Reshaping a minibinder for ribosome-binding factor A

The target is ribosome-binding factor A from the Parcubacteria group.

Target sequence: MRKIKKGKLEEIIHRLAAEFARDTASDTSLLTITRVELSPTGKEAKIYFTTMPENRENAALKFLIRKIPEFRKYVRVKSRIGVVPRIDFTIDYGERNRQRLDELSKKE

Starting binder sequence: MSRREARIYLRLMRRVAYLIFEAMQAVNASGLSEGEKRRLIKRLKDIHYLVQLAIIETKREMQ

Co-folded model of the target and the binder:
């Protein structure tokens, strides 16, 4: 079994999730993986995302949840880690709020 | 990179992601063939992936 430091595993999962979403998600919305957070034991990973347009976030969440088994296989194959963390996708409400504030500040 | 510079950079990367989204909308609304639309959308999503890598790296530096 291969052991990987927690910070490195977070980076690996983040890069693979962004790559996976690029290759599998809708062509009419933009899905951004914004953050990955591992549990203290490294056995669980929470993956945060936003969408453009914002109103597609629930559809994207359902899509990502359906794809968890495929994504876990993708991680296992690409990273060659022995035990892939349990995956939980969630909307990044903090980043979404920052996106809205940035858009509002653009008014002339 | 300072924390202030990182915050400015992240704000810029969010704006770049929004511009990519607008370009995707324009491509999808165009009169281009479905094949050309798919090709252009793929390229835009590849650029967006690079934006995501930049965000990842910058957030790491802030920790």
């Amino acid at each position: 079994m291969r052991k990987i430091k927690k910070g490195k595993l977070e980076e690996i999962i983040h890069r693979l999730a962004a790559e996976f979403a690029r290759d599998t998600a809708s062509d009419t919305s933009l899905l951004t993986i914004t953050r990955v957070e591992l549990s203290p034991t490294g056995k669980e990973a929470k993956i945060y995302f936003t969408t453009m347009p914002e109103n597609r976030e629930n559809a994207a969440l359902k899509f990502l949840i359906r794809k968890i088994p495929e994504f876990r296989k993708y991680v296992r194959v690409k990273s060659r880690i022995g035990v892939v963390p349990r995956i939980d996708f969630t909307i990044d409400y903090g980043e979404r709020n920052r996106q809205r504030l940035d858009e509002l500040s653009k008014k002339e | 990179m300072s924390r202030r510079e990182a915050r400015i950079y992240l704000r810029l990367m969010r704006r770049v992601a929004y511009l990519i989204f607008e370009a995707m909308q324009a491509v999808n609304a165009s009169g281009l063939s479905e094949g050309e639309k798919r090709r252009l959308i793929k390229r835009l999503k590849d650029i967006h992936y690079l934006v995501q890598l930049a965000i990842i790296e910058t957030k790491r530096e802030m920790q």

All structures and binding outcomes here come from computer prediction, and none has been measured at the bench.

The opening round pairs L19A in the binder's first helix with E57K in its second, replacing residues that have no steady contact with the target. Does the variant bind more tightly or more loosely? More tightly, the model predicts, so it becomes the template, the best design so far on which further substitutions are made. Neither new residue reaches the target, and binder R11 loses a salt bridge to target D102, so the contacts don't explain the gain.

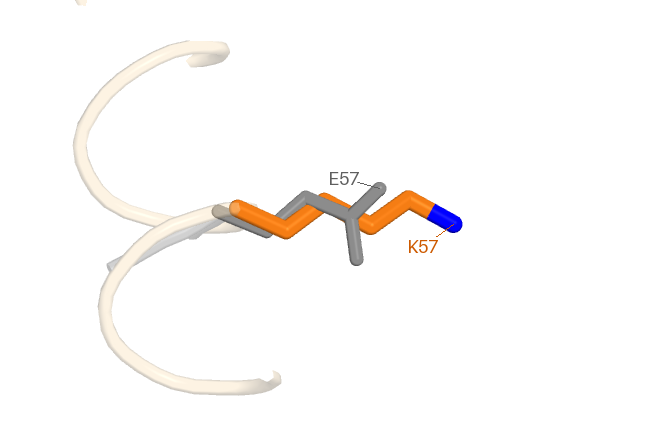
Binder substitution E57K, with the old side chain gray and the new one orange; target residues, blue in these close-ups, are too distant to appear. Dashes in these pictures mark polar contacts in a single prediction; some don't hold up in repeat predictions, and the text doesn't count them.

Binder N28 hydrogen-bonds to the backbone of target D27, while binder H48 lies against target L30 and T32 and hydrogen-bonds to the latter. Can N28T with H48I be considered beneficial? No, the pair is predicted to be very detrimental, and the model cannot place the binder with confidence. Isoleucine has no way to make histidine's hydrogen bond, a possible cause, though this round cannot separate the two changes.

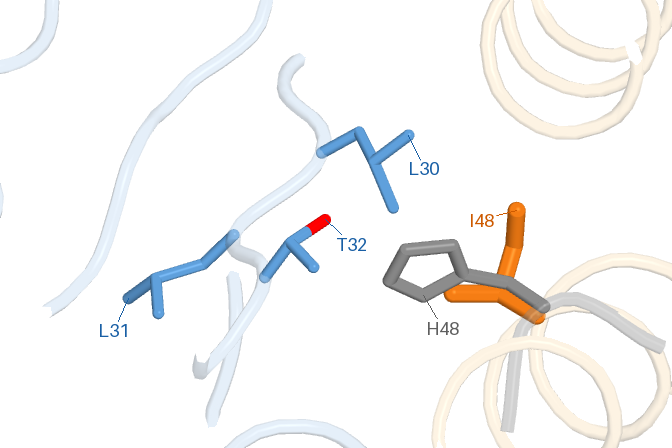
Binder substitution H48I beside target L30, L31 and T32.

In the second helix, I56 rests on target H14 and R15. Is it true that I56M would impair recognition? Not true; predicted recognition stays steady. Methionine touches target E11 and H14, apparently trading one contact for another of similar worth. The template keeps isoleucine.

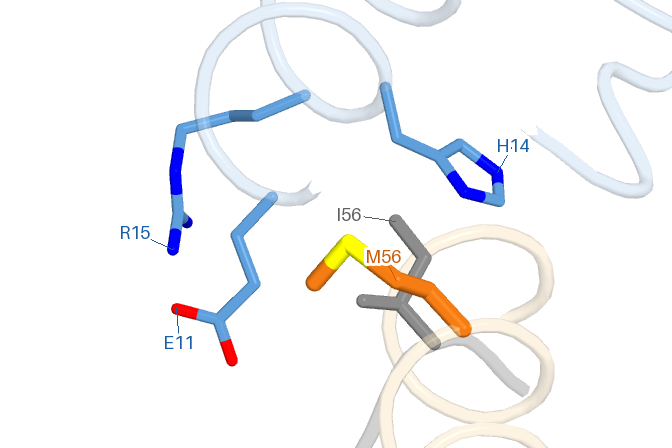
Binder substitution I56M with target E11, H14 and R15.

In the first helix, F21 covers a hydrophobic patch of target L30, M52 and P53, and M24 also leans on L30. Do F21W and M24P together compromise recognition? Yes, severely, according to the prediction, which yields no reliable arrangement of the complex. Proline tends to break helices and tryptophan may crowd the patch, so either could be responsible.

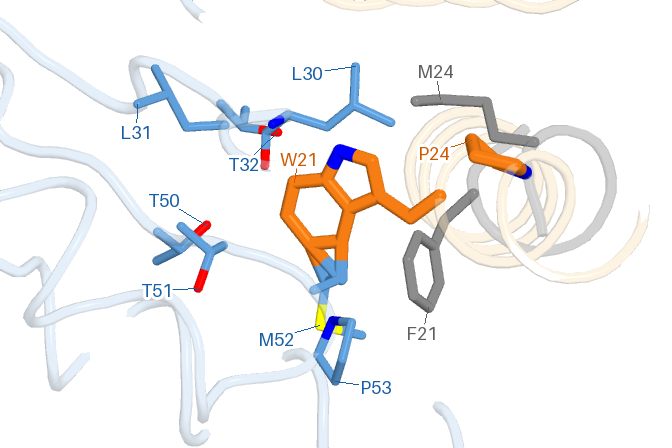
Binder substitutions F21W and M24P near target L30 to T32 and T50 to P53.

Binder R15 only grazes target K106. Does R15K bind more tightly or more loosely than the template? Neither; it is expected to bind about as well, and is set aside. The lysine has no lasting contact, and binder R60 loses a backbone hydrogen bond to target G7. Position 15 seems to contribute little.

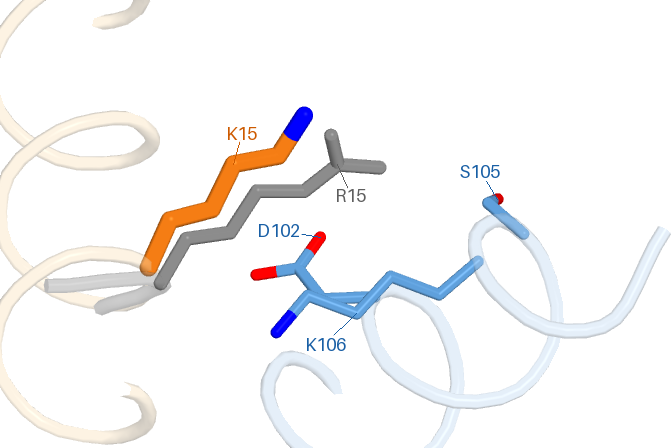
Binder substitution R15K with target D102, S105 and K106.

Along the second helix, K42 has no steady partner, D46 forms a salt bridge with target R22, Y49 lies over target A18, E19 and R22, and I56 sits on target H14 and R15. Can K42R, D46N, Y49V and I56M together be regarded as beneficial? Yes, the prediction improves, and all four enter the template.

R42 now forms a salt bridge with target D23, despite approaching the positive R22, and N46 hydrogen-bonds to R22. The smaller V49 touches the same residues tyrosine did, M56 again reaches target E11 and H14, and binder M24 gains contact with target D27. Since I56M alone was neutral, the benefit probably involves the other substitutions, but none can be singled out.

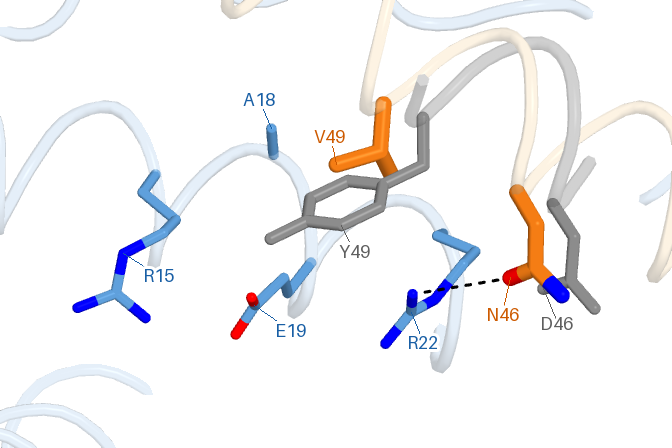
Binder substitutions Y49V and D46N with target R15, A18, E19 and R22.

The next round combines F21I, E22D, N46S and R60M. In the template, F21 covers its hydrophobic patch, E22 skims target K106, N46 bonds to target R22, and R60 touches target G7 and E11 while forming salt bridges with E10 and E11. Would this set impair recognition? It would, and the predicted loss is large.

I21 contacts target S29, L30 and M52 but misses P53, D22 makes no steady contact, and S46 hardly reaches R22. M60 stays against G7 and E11, but has no charge for salt bridges. Any of these losses could contribute.

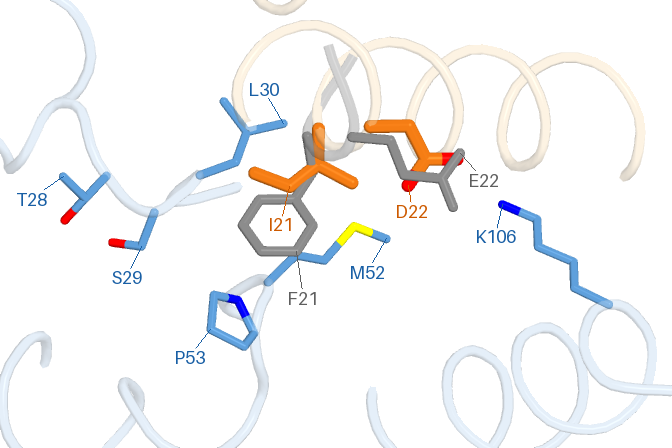
Binder substitutions F21I and E22D with target T28, S29, L30, M52, P53 and K106.

Does F21Y, which adds a hydroxyl to the ring lying on target L30, M52 and P53, compromise recognition? No, modelled recognition is essentially unaffected. Tyrosine keeps those contacts, suggesting that either ring suits the patch. Phenylalanine stays in the template.

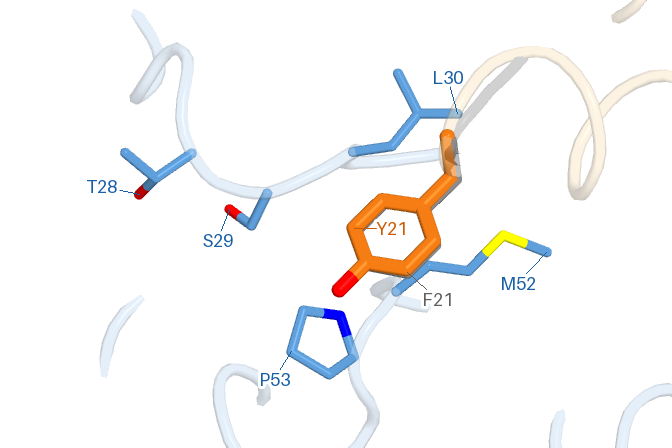
Binder substitution F21Y with target T28, S29, L30, M52 and P53.

F21Q changes that same ring, and R60P replaces the arginine paired with target E10 and E11. Is binding tighter or looser with both? Much looser, by the model's estimate. Q21 touches L30 and M52 but not P53, P60 falls out of contact, and binder K59 loses a salt bridge to target E95. As in the F21I round, the ring and the charge at 60 disappear together, so their roles remain entangled, and proline may also distort the helix end.

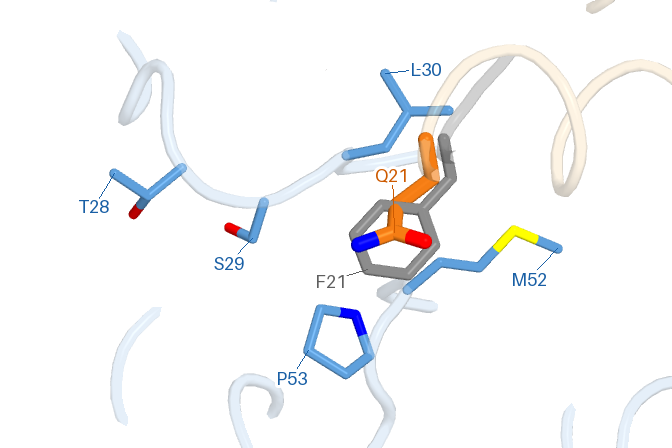
Binder substitution F21Q with target T28, S29, L30, M52 and P53.

Binder Y18, in the first helix, leans on target M52. Is Y18L beneficial? No, it is predicted to be inconsequential and is not kept. Leucine holds on to M52 and also touches target E103, so a ring appears unnecessary here.

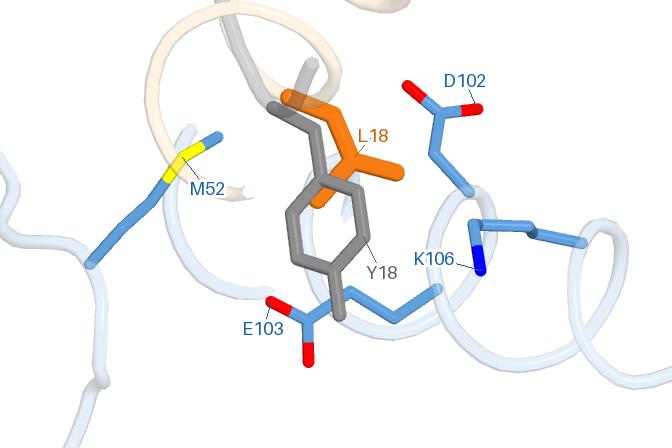
Binder substitution Y18L with target M52, D102, E103 and K106.

Is it true that Y18F, which removes only the hydroxyl from that tyrosine beside target M52, would impair recognition? Not true; the computed result holds steady, and the template is unchanged. Phenylalanine also contacts M52 and E103. Position 18 seems to need little more than a sizeable hydrophobic surface.

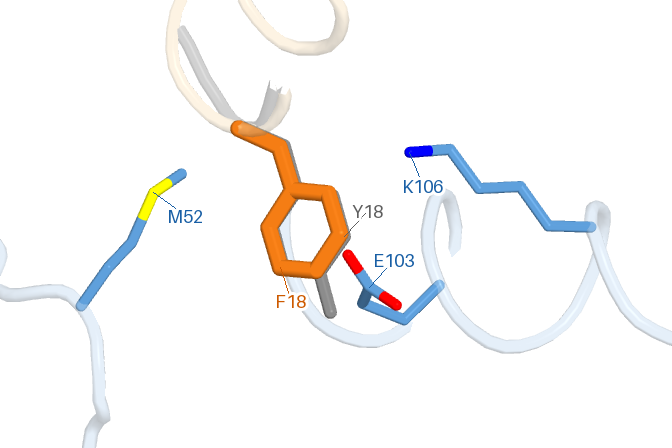
Binder substitution Y18F with target M52, E103 and K106.

N28S and H48Y revisit the asparagine bonded to target D27 and the histidine on target L30 and T32. Do they compromise recognition? Yes, the prediction is far worse. S28 loses touch with the target, while Y48 keeps histidine's contacts, hydrogen bond included. Elsewhere, binder V49 slips off target E19 and binder K59 loses its bond to the backbone of target T34. The larger tyrosine may shift the second helix, though the serine could also matter.

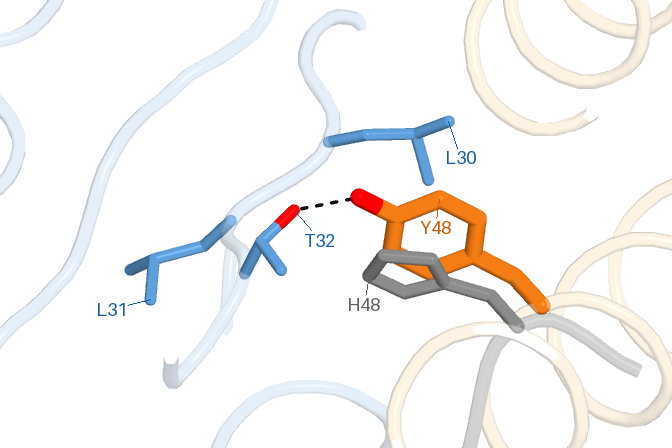
Binder substitution H48Y with target L30, L31 and T32.

In the current template, R11 of the first helix has a salt bridge to target D102 and a hydrogen bond to target S105. Does R11K tighten or loosen binding? Neither, in the model, so arginine stays. Lysine merely rests against D102, which suggests those polar links are dispensable.

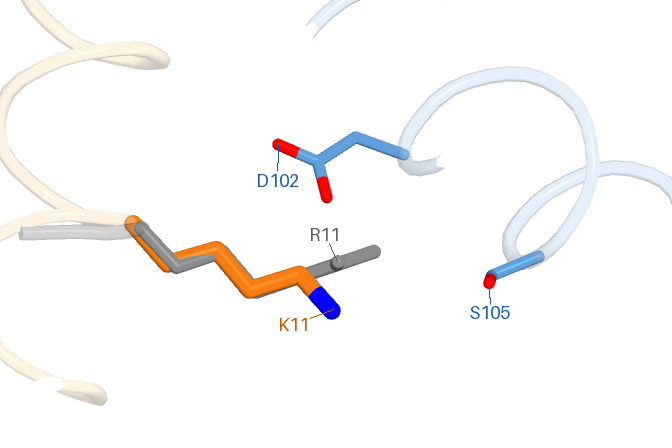
Binder substitution R11K with target D102 and S105.

Binder A17, also in the first helix, scarcely reaches target L30 and M52. Can A17L be counted as beneficial? Yes, it is predicted to help, and it joins the template. Leucine settles against target T32, plausibly filling space that alanine left open beside the target's strands. The gain comes even though binder K45 gives up a backbone hydrogen bond to target S26.

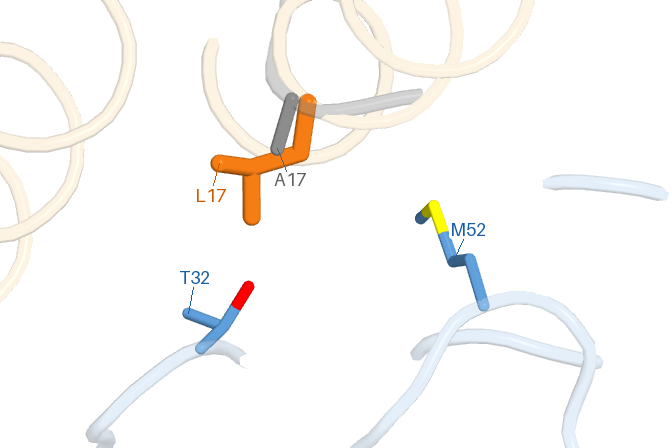
Binder substitution A17L with target T32 and M52.

In the second helix, I41 touches target D27, and V49 sits on target A18, E19 and R22. Would I41L with V49E impair recognition? Yes, and heavily, the model predicts. L41 keeps its contact. E49 gains a salt bridge to R22, but leaves A18 and brings a negative charge close to E19, while binder K45 loses its bond to the R22 backbone. Repulsion and lost hydrophobic packing are likely culprits, although V49E is not tested alone.

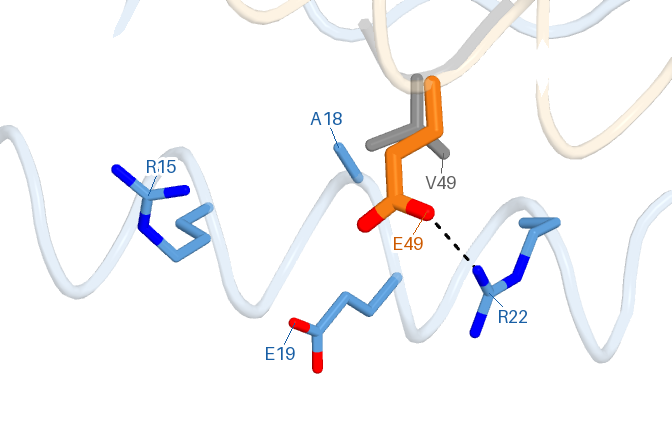
Binder substitution V49E with target R15, A18, E19 and R22.

Does N28K, replacing the asparagine bonded to the backbone of target D27, compromise recognition? No, the prediction hardly moves, and the template stands. Lysine preserves the bond and lies against D27, while binder M24 and I41 lose contact with that residue and binder K45 loses a bond to target A25. This target loop seems to tolerate some rearrangement.

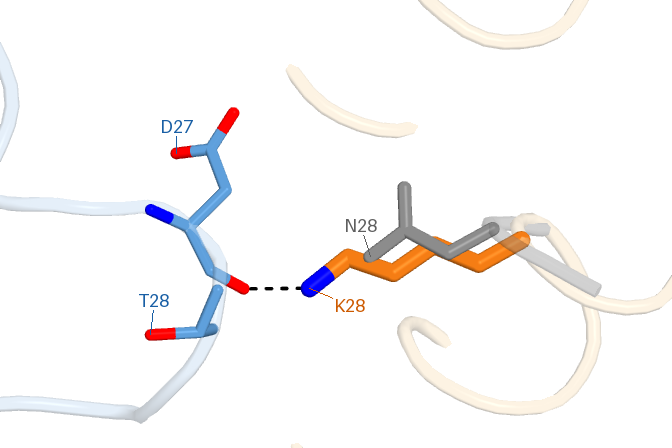
Binder substitution N28K with target D27 and T28.

What about N28T alone at that same D27 contact: tighter or looser? Neither; predicted binding is about the same, and it is not adopted. Threonine makes no steady contact, so the asparagine's hydrogen bond appears optional. That points to H48I as the main problem in the earlier pairing and casts suspicion on H48Y, though both were tried on earlier templates.

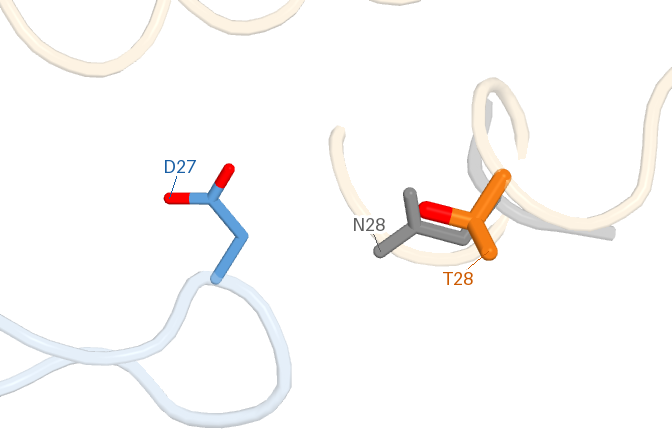
Binder substitution N28T with target D27.

Another round combines R7E, Y9F, Y18L and R60K. Binder R7 and Y9 have no stable target contacts, Y18 now touches target M52, E103 and K106, and R60 bonds to the backbone of target G7 and pairs with E10 and E11. Is the set beneficial? No, it is computed to make little difference and is left out. E7 and F9 remain uninvolved, and L18 touches M52 and K106. K60 keeps the salt bridge to E10 and lies against E11, hinting that a positive charge there is enough.

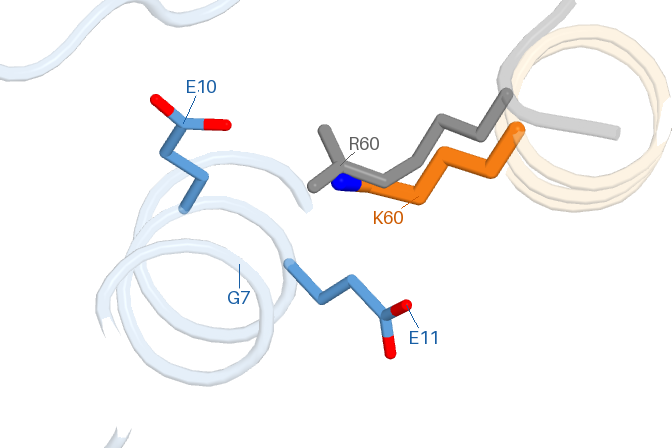
Binder substitution R60K with target G7, E10 and E11.

The best design overall is the template reached with A17L, which also carries L19A, K42R, D46N, Y49V, I56M and E57K. Its predicted binding is far better than the starting design's, and the model is confident in its interface.

Final binder sequence: MSRREARIYLRLMRRVLYAIFEAMQAVNASGLSEGEKRRLIRRLKNIHVLVQLAIMKTKREMQ

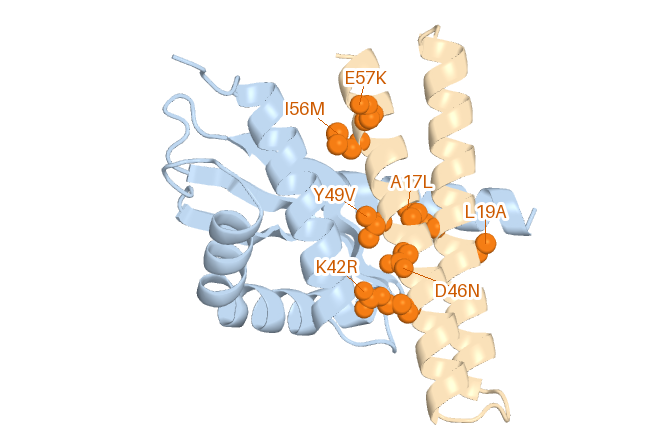
The final complex, with the target pale blue, the binder pale orange and side chains that differ from the start as orange spheres.

The predictions favor hydrophobic coverage of target L30, T32, M52 and P53. On the binder, that means phenylalanine or tyrosine at 21, supported by I20 and M24, and leucine at 17, the only substitution to help on its own. Histidine looks worth keeping at 48, while 18 accepts tyrosine, phenylalanine or leucine.

Along the target's first helix, the predictions favor an uncharged, hydrophobic residue at binder 49, methionine or isoleucine at 56, and arginine or lysine at 60 facing target E10 and E11. Binder R42 and N46 engage target D23 and R22. Binder K45 and Q52 hydrogen-bond to the target backbone, and R14 and K59 pair with target E95, but these four were never varied. Positions 11, 15 and 28 tolerated the single substitutions tried.

The predictions argue against proline in either helix, glutamate at 49, replacing H48, and losing the ring at 21 along with the charge at 60. Each of those warnings comes from combined substitutions, so the individual blame remains an inference.